Student: How does a nanobody grip a largely helical surface where charged side chains, which water solvates well, lie beside hydrophobic ones? The target is a polymerase nucleotidyl transferase domain-containing protein.

Target: MNIIDKNLDRIRALCDKHKVTRLFVFGSVLTDSFKKTSDIDFLVDFEGVGLYEYADNYFSLKKSLEGLLKRDVDLLEEKAIKNPYLRQSIDSSKLMIYG

Starting nanobody: QVQLQESGGGLVQAGGSLRLSCAASGRTSGINKMGWYRQAPGKEREFVATIGLLGSTDYADSVKGRFTISRDNAKNTVYLQMNSLKPEDTAVYYCAAETLYYRGRGTYDGEYKTYWGQGTQVTVSS

In silico complex, binder last:
């Protein structure tokens, strides 16, 4: 059973709590190569809030997801992607799970 | 709102195969899982199979090994491949989508809903 499917309700509750507008998964979690020890890659957008609330939401969400999923989480913010090739690669394979 | 459209039902001889499709449209971003249920005349609707957003599957014991559920996320479509069909599989097959939506920022108050298709008839002759 895929760990995202197992925890989807709780992941979506965390997104609501932390002012997420969209959350996607990408990378190995969408493939047959995903293992119990694999990191999970998320792409996230937050609603516009003040600088301090924004930072709190980012780090709290990351910590909460790692606790829930029992593994490291790469939480990549869409606004922070500078490499257009990385953006295109992610956009071509990502799956929205909250939004 | 989520709208579900089934297709692929029909008449087939025992031992044959059919493939059902269910296309989801509307606000599909809240779908947790999709699945199939069936209802024979005079009986209650019963679970057949489900598939989660990332492909986790579950099956009723009566169809394990014969039916396979799959999904195509790009098309928002779920399929049920039914092999080795038996007269006992005769029923109206309903697609279902289970959803959980959150209404606003920081509310923690999600709304569960299940959406159903109109059904497609599967008839297996002996």
């Amino acid at each position: 059973m895929n760990i995202i499917d197992k925890n989807l309700d709780r992941i979506r509750a965390l997104c609501d709590k932390h002012k997420v507008t969209r959350l996607f998964v990408f990378g190995s979690v969408l493939t047959d190569s995903f293992k119990k020890t694999s990191d999970i890659d998320f792409l996230v957008d937050f609603e516009g809030v003040g600088l301090y609330e924004y930072a709190d939401n980012y780090f709290s969400l990351k910590k909460s997801l790692e606790g829930l999923l029992k593994r490291d989480v790469d939480l990549l913010e869409e606004k922070a992607i500078k490499n257009p090739y990385l953006r295109q690669s992610i956009d071509s394979s990502k799956l929205m799970i909250y939004g | 709102q989520v709208q579900l459209q089934e297709s692929g039902g029909g008449l087939v001889q025992a031992g044959g195969s059919l493939r059902l499709s269910c296309a989801a449209s509307g606000r599909t971003s809240g779908i947790n899982k999709m699945g199939w249920y069936r209802q024979a005349p005079g009986k209650e609707r019963e679970f057949v199979a489900t598939i989660g957003l990332l492909g986790s599957t579950d099956y009723a014991d009566s169809v394990k090994g014969r039916f396979t559920i799959s999904r195509d996320n790009a098309k928002n479509t779920v399929y049920l491949q039914m092999n080795s069909l038996k007269p006992e599989d005769t029923a109206v097959y309903y697609c279902a989508a289970e959803t959980l939506y959150y209404r606003g920022r920081g509310t923690y108050d999600g709304e569960y809903k299940t959406y159903w298709g109109q059904g497609t008839q599967v008839t297996v002759s002996s």

Tutor: It has to replace the displaced water with suitable partners. The structures here are modelled, so every effect on binding is a prediction too. Numbering runs sequentially along each chain, and each step is compared with the parent sequence, the best design so far.

Student: In the binder's CDR2, Ser56 rests against target Met1 and hydrogen-bonds to Asp5 and the Asn2 backbone. Does glycine in its place help, hurt, or do neither?

Tutor: It hurts predicted binding badly. No reliable pose emerges, but losing the hydroxyl plausibly costs the side-chain hydrogen bonds.

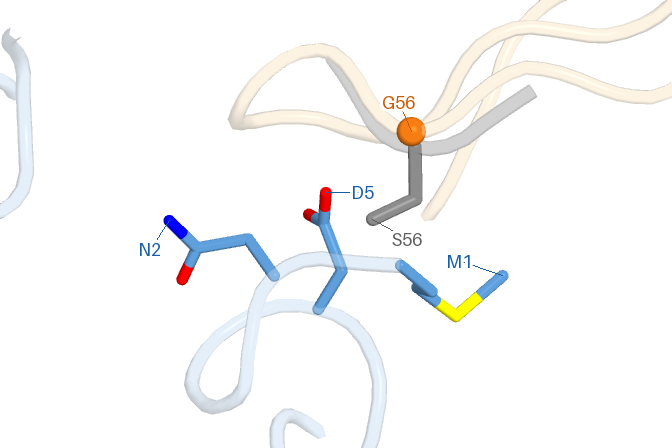
Glycine (orange) in place of Ser56 (gray), with target Met1, Asn2 and Asp5 (blue). In every panel, a dashed line is a polar contact in that particular model; the description keeps to bonds found in a majority of the models.

Student: Is the effect of isoleucine in place of Ser56, beside the same target residues, positive, negative, or null?

Tutor: Strongly negative, in the prediction. The pose is uncertain; a branched hydrocarbon cannot hydrogen-bond and may crowd the site.

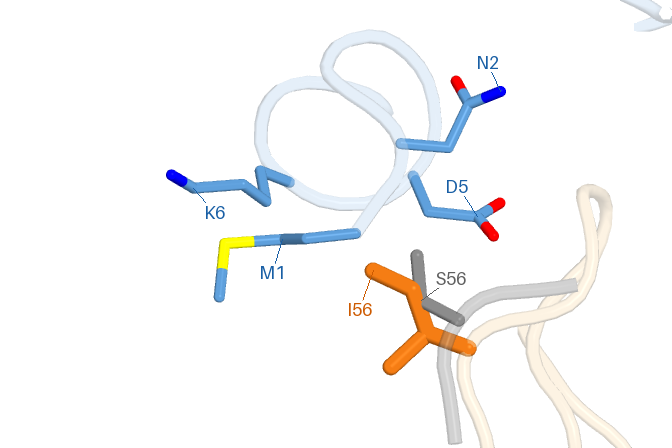
Isoleucine in place of Ser56, with target Met1, Asn2, Asp5 and Lys6.

Student: Binder Asn32 hydrogen-bonds to target Asp9 and Arg12, while binder Leu54 nestles against target Asn2, Ile4, Leu30 and Leu95. Should I prioritize tyrosine in place of Asn32 with isoleucine in place of Leu54?

Tutor: No, predicted binding falls. Without a dependable pose, either the added bulk or the shifted branching could be responsible.

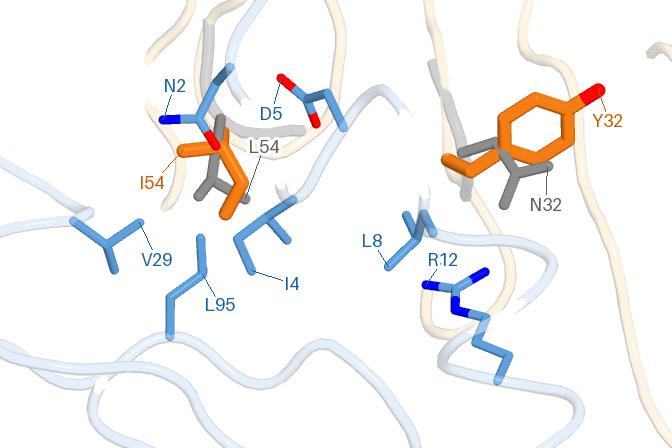
Tyrosine in place of Asn32 and isoleucine in place of Leu54, with target Ile4, Leu8, Arg12 and Leu95.

Student: Does valine in place of Asn32, removing that hydrogen-bonding amide, reduce affinity?

Tutor: No, computed affinity seems steady. Valine leans on target Leu8, so hydrophobic contact may offset the lost bonds.

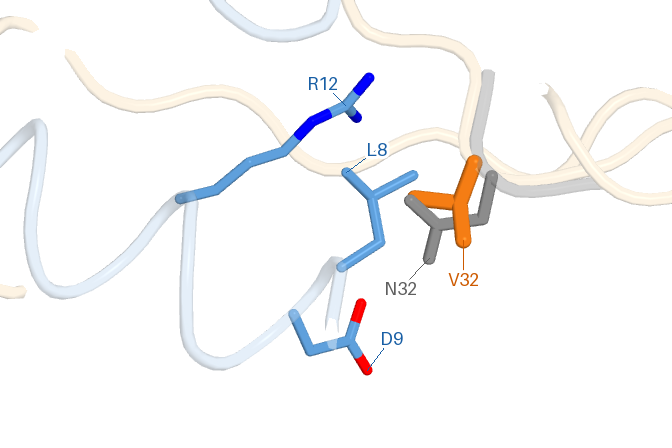
Valine in place of Asn32, with target Leu8, Asp9 and Arg12.

Student: In CDR3, Arg105 forms a salt bridge with target Glu47, and the Thr107 backbone bonds to target Asp16. How would you rate serine in place of both?

Tutor: Neutral, as modelled. Both serines only graze target Asp16, suggesting that the salt bridge is dispensable.

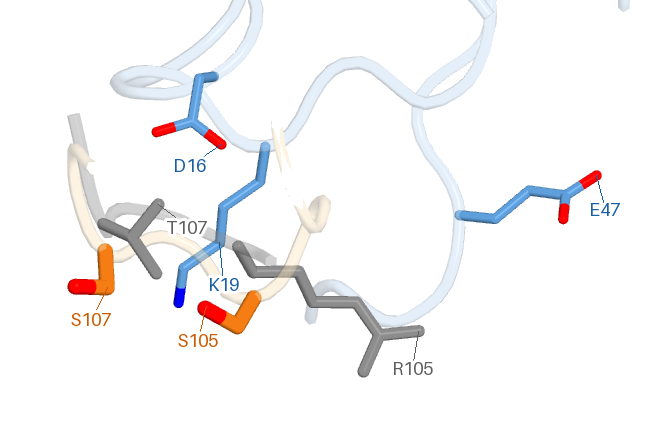
Serines in place of Arg105 and Thr107, with target Asp16, Lys19 and Glu47.

Student: What is the effect of arginine in place of Ser56 with alanine in place of Thr107, the partners of target Asp5 and Asp16 respectively?

Tutor: Predicted to be strongly negative. No trustworthy pose results, and this step alone cannot separate the substitutions.

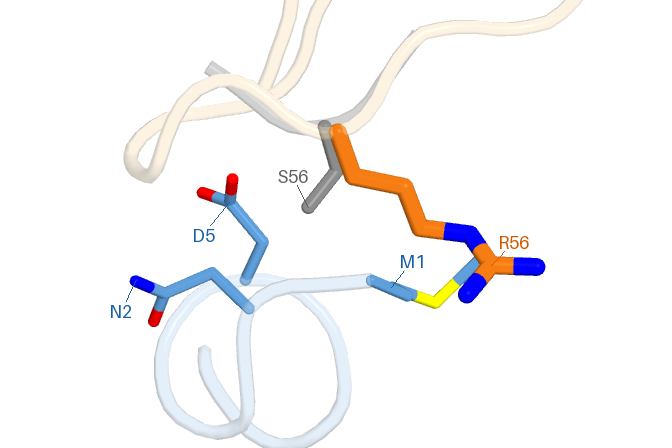
Arginine in place of Ser56, laid onto the parent's pose, with target Met1, Asn2 and Asp5.

Student: The binder's Gly106 backbone also bonds to target Asp16. Should I prioritize serine in place of both Gly106 and the salt-bridging Arg105?

Tutor: No, expected binding falls, and the pose is unresolved. Ser105 is tolerated in the earlier pairing, which casts suspicion on Ser106 without isolating it.

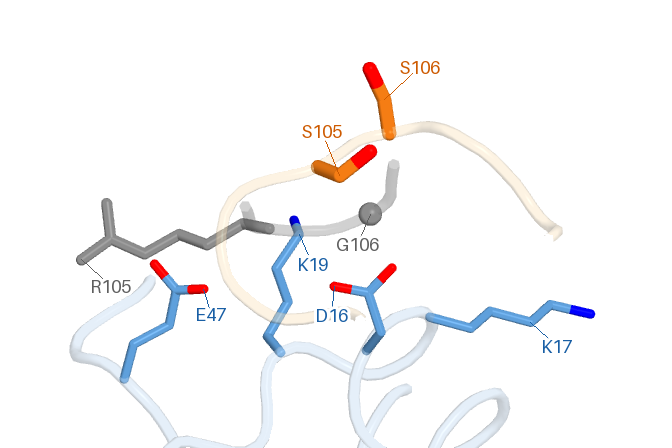
Serines in place of Arg105 and Gly106, laid onto the parent's pose, with target Asp16, Lys17, Lys19 and Glu47.

Student: In CDR1, Arg27 has no lasting target contact, and the Ile31 backbone bonds to target Arg12. Does lysine in place of Arg27 with valine in place of Ile31 reduce affinity?

Tutor: No, predicted affinity holds. Lys27 stays unengaged and Val31 keeps the backbone bond, which may explain the tolerance, although binder Asn32 loses its bond to target Arg12.

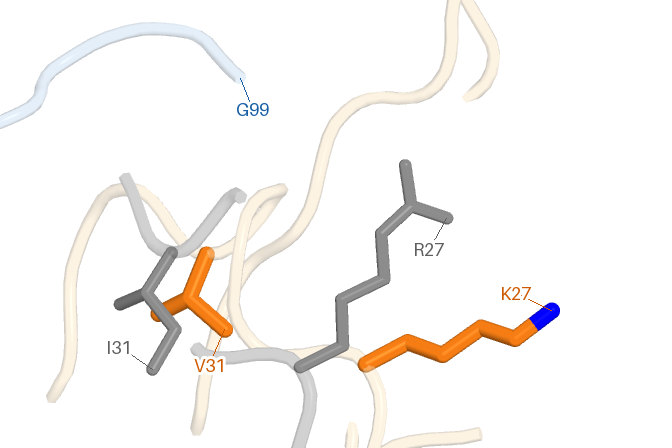
Lysine in place of Arg27 and valine in place of Ile31, with target Gly99.

Student: How does arginine in place of Ser56, the partner of target Asp5, rate on its own?

Tutor: It hurts modelled binding severely, even with binder Thr107 intact. There is no credible pose; arginine may be too long to exploit the nearby negative charge.

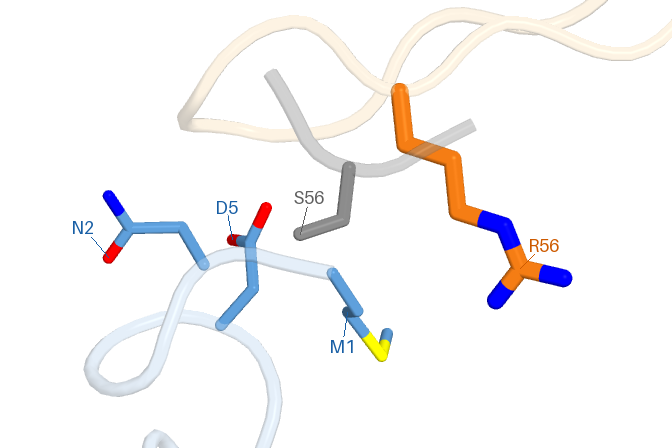
Arginine in place of Ser56, with target Met1, Asn2 and Asp5.

Student: Take methionine in place of Ser56 with glutamine in place of Arg105, changing the partners of target Asp5 and Glu47. Positive, negative, or null?

Tutor: Negative, by prediction, with no settled pose. That fits the other losses at position 56, though glutamine's share is unknown.

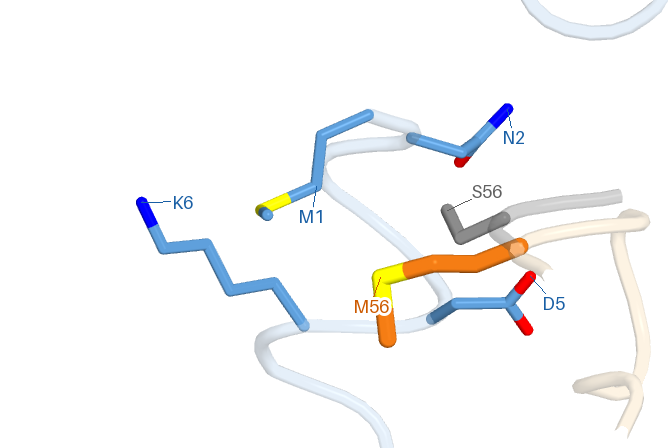
Methionine in place of Ser56, with target Met1, Asn2, Asp5 and Lys6.

Student: Should I prioritize lysine in place of Ser56, offering target Asp5 an amine instead of a hydroxyl?

Tutor: No, computed binding falls sharply. The binder cannot be placed reliably, and complementary charge again seems a poor substitute for fit.

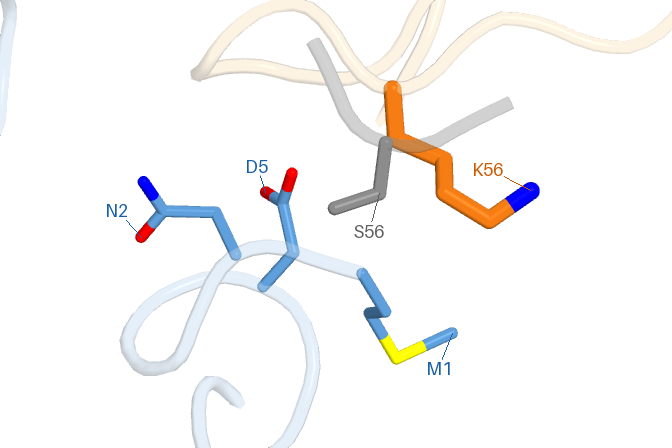
Lysine in place of Ser56, with target Met1, Asn2 and Asp5.

Student: Binder Ser29 hydrogen-bonds to target Arg12 and the Gly99 backbone. Does glutamine in its place reduce affinity?

Tutor: No, it seems steady in the prediction. Glutamine gives up those bonds and lies against target Met96, apparently an even trade.

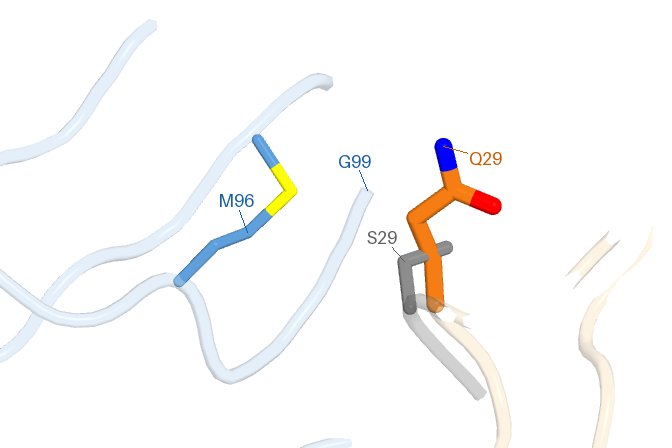
Glutamine in place of Ser29, with target Met96 and Gly99.

Student: Binder Tyr108 touches target Lys17 and bonds through its backbone to Asp16. Does glycine in its place help, hurt, or do neither?

Tutor: It helps predicted binding, and Gly108 enters the parent sequence. The backbone bond survives, and binder Asn32 now contacts target Leu8. Glycine may let the loop settle more comfortably, but the contacts do not clearly explain the gain.

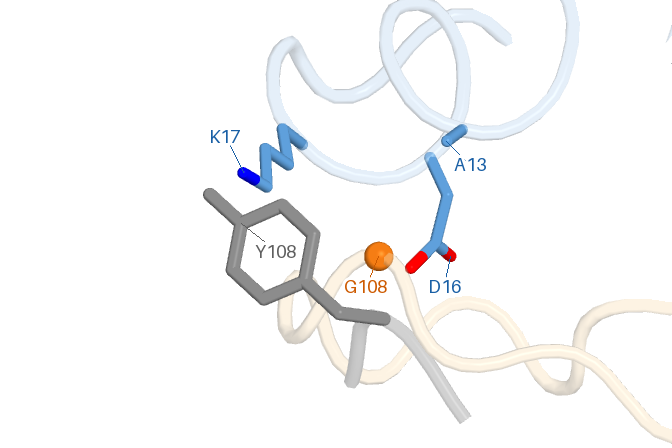
Glycine in place of Tyr108, with target Ala13, Asp16 and Lys17.

Student: Is tyrosine in place of Gly106, which offers just its backbone to target Asp16, positive, negative, or null?

Tutor: Positive, as computed, so Tyr106 is carried forward too. It keeps the backbone bond, lies against target Lys19 and Glu47, and hydrogen-bonds to Glu47. The ring probably supplies surface and reach that glycine and serine lack.

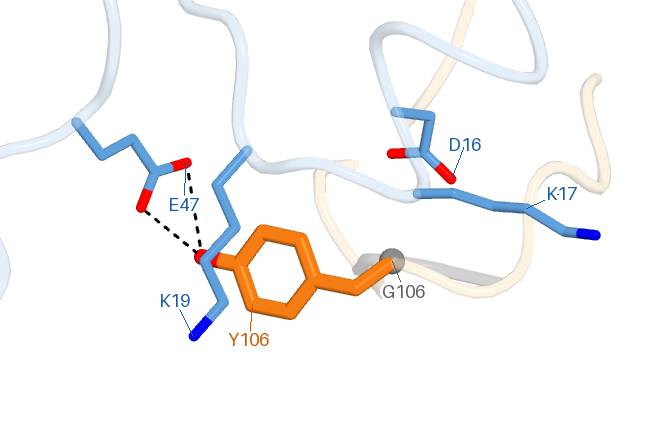
Tyrosine in place of Gly106, with target Asp16, Lys17, Lys19 and Glu47.

Student: Should I prioritize asparagine in place of Ser56, exchanging the hydroxyl beside target Asn2 and Asp5 for an amide?

Tutor: No, predicted binding falls. Asparagine keeps most contacts, and binder Leu54 now touches target Asp5, but the side-chain hydrogen bond to Asp5 disappears. Serine's precise geometry seems to matter.

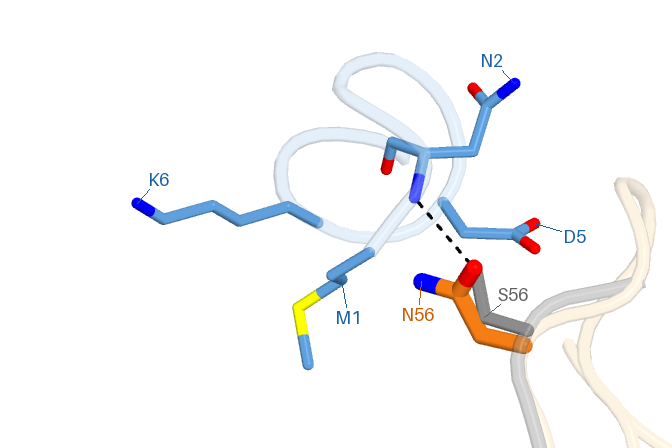
Asparagine in place of Ser56, with target Met1, Asn2, Asp5 and Lys6.

Student: The backbones of binder Gly30 and Thr107 bond to target Arg12 and Asp16 respectively. Does arginine in place of Gly30 with tyrosine in place of Thr107 reduce affinity?

Tutor: Yes, modelled affinity drops steeply, leaving no convincing pose. Arginine might repel target Arg12, or either bulky residue might distort its loop.

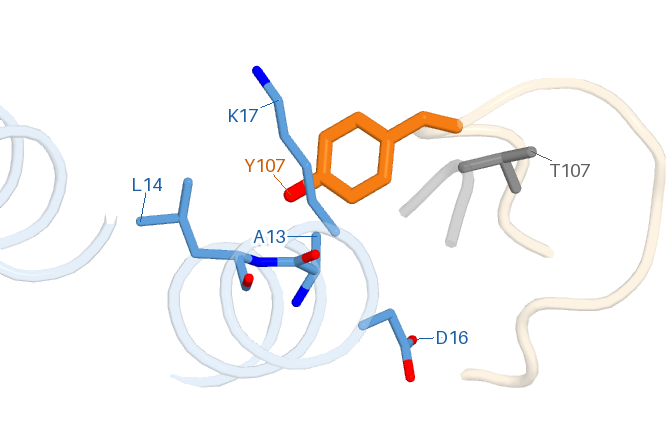
Tyrosine in place of Thr107, with target Ala13, Leu14, Asp16 and Lys17.

Student: In the parent sequence, Asn32 touches target Leu8. Binder Tyr102 covers target Arg12, Ala13, Asp16 and Tyr98, and bonds to the Asp9 and Ala13 backbones. How do you rate serine in place of Asn32 with phenylalanine in place of Tyr102?

Tutor: The pair helps predicted binding, and both are kept. Ser32 hydrogen-bonds to target Asp9 and Arg12, while Phe102 retains the ring's packing without the hydroxyl's bonds. The gain could come from serine's bonds, from no longer burying that hydroxyl, or both.

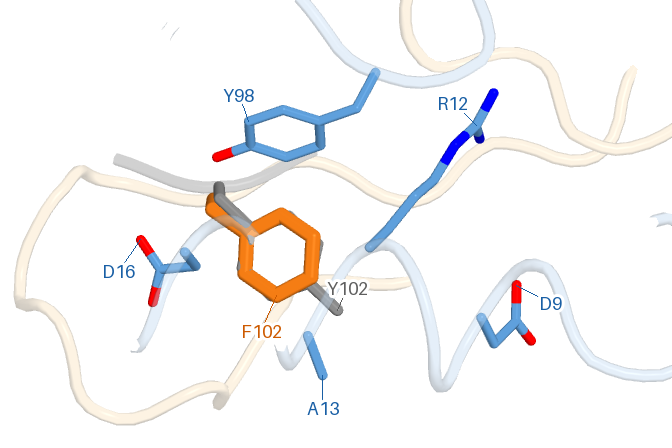
Phenylalanine in place of Tyr102, with target Asp9, Arg12, Ala13, Asp16 and Tyr98.

Student: Which design is best overall?

Tutor: The one carrying Ser32, Phe102, Tyr106 and Gly108, predicted to bind far better than the start: QVQLQESGGGLVQAGGSLRLSCAASGRTSGISKMGWYRQAPGKEREFVATIGLLGSTDYADSVKGRFTISRDNAKNTVYLQMNSLKPEDTAVYYCAAETLYFRGRYTGDGEYKTYWGQGTQVTVSS

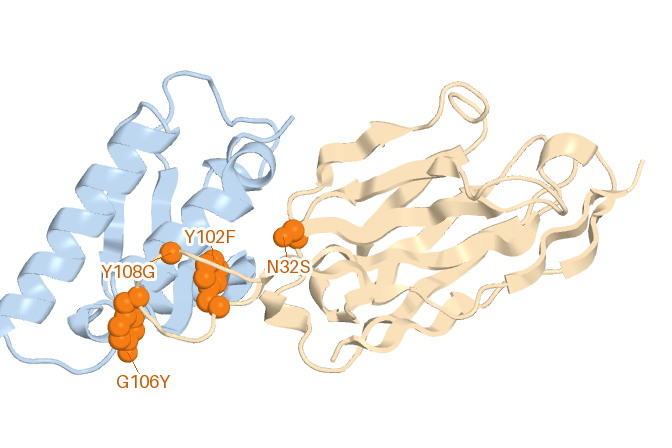
The final complex, with the target pale blue, the binder pale orange and side chains that differ from the start as orange spheres.

Student: What does this target want from a binder?

Tutor: The predictions favor binder backbone that meets the target's charged side chains: positions 29 to 31 at Arg12, 53 to 56 at Asp5, and 106 to 108 at Asp16. Alongside, binder Leu53 and Leu54 cover the hydrophobic patch formed by target Ile4, Leu8, Leu30, Leu95 and Ile97.

Among binder side chains, they favor a small hydroxyl at 56, a tyrosine at 106 that reaches target Glu47, glycine at 108, and serine at 32 together with phenylalanine at 102. Positions 27, 29, 31 and 105 appear more forgiving. They argue against pairing Tyr32 with Ile54, Ser105 with Ser106, or Arg30 with Tyr107, and most consistently against replacing Ser56, even with a positive charge facing target Asp5.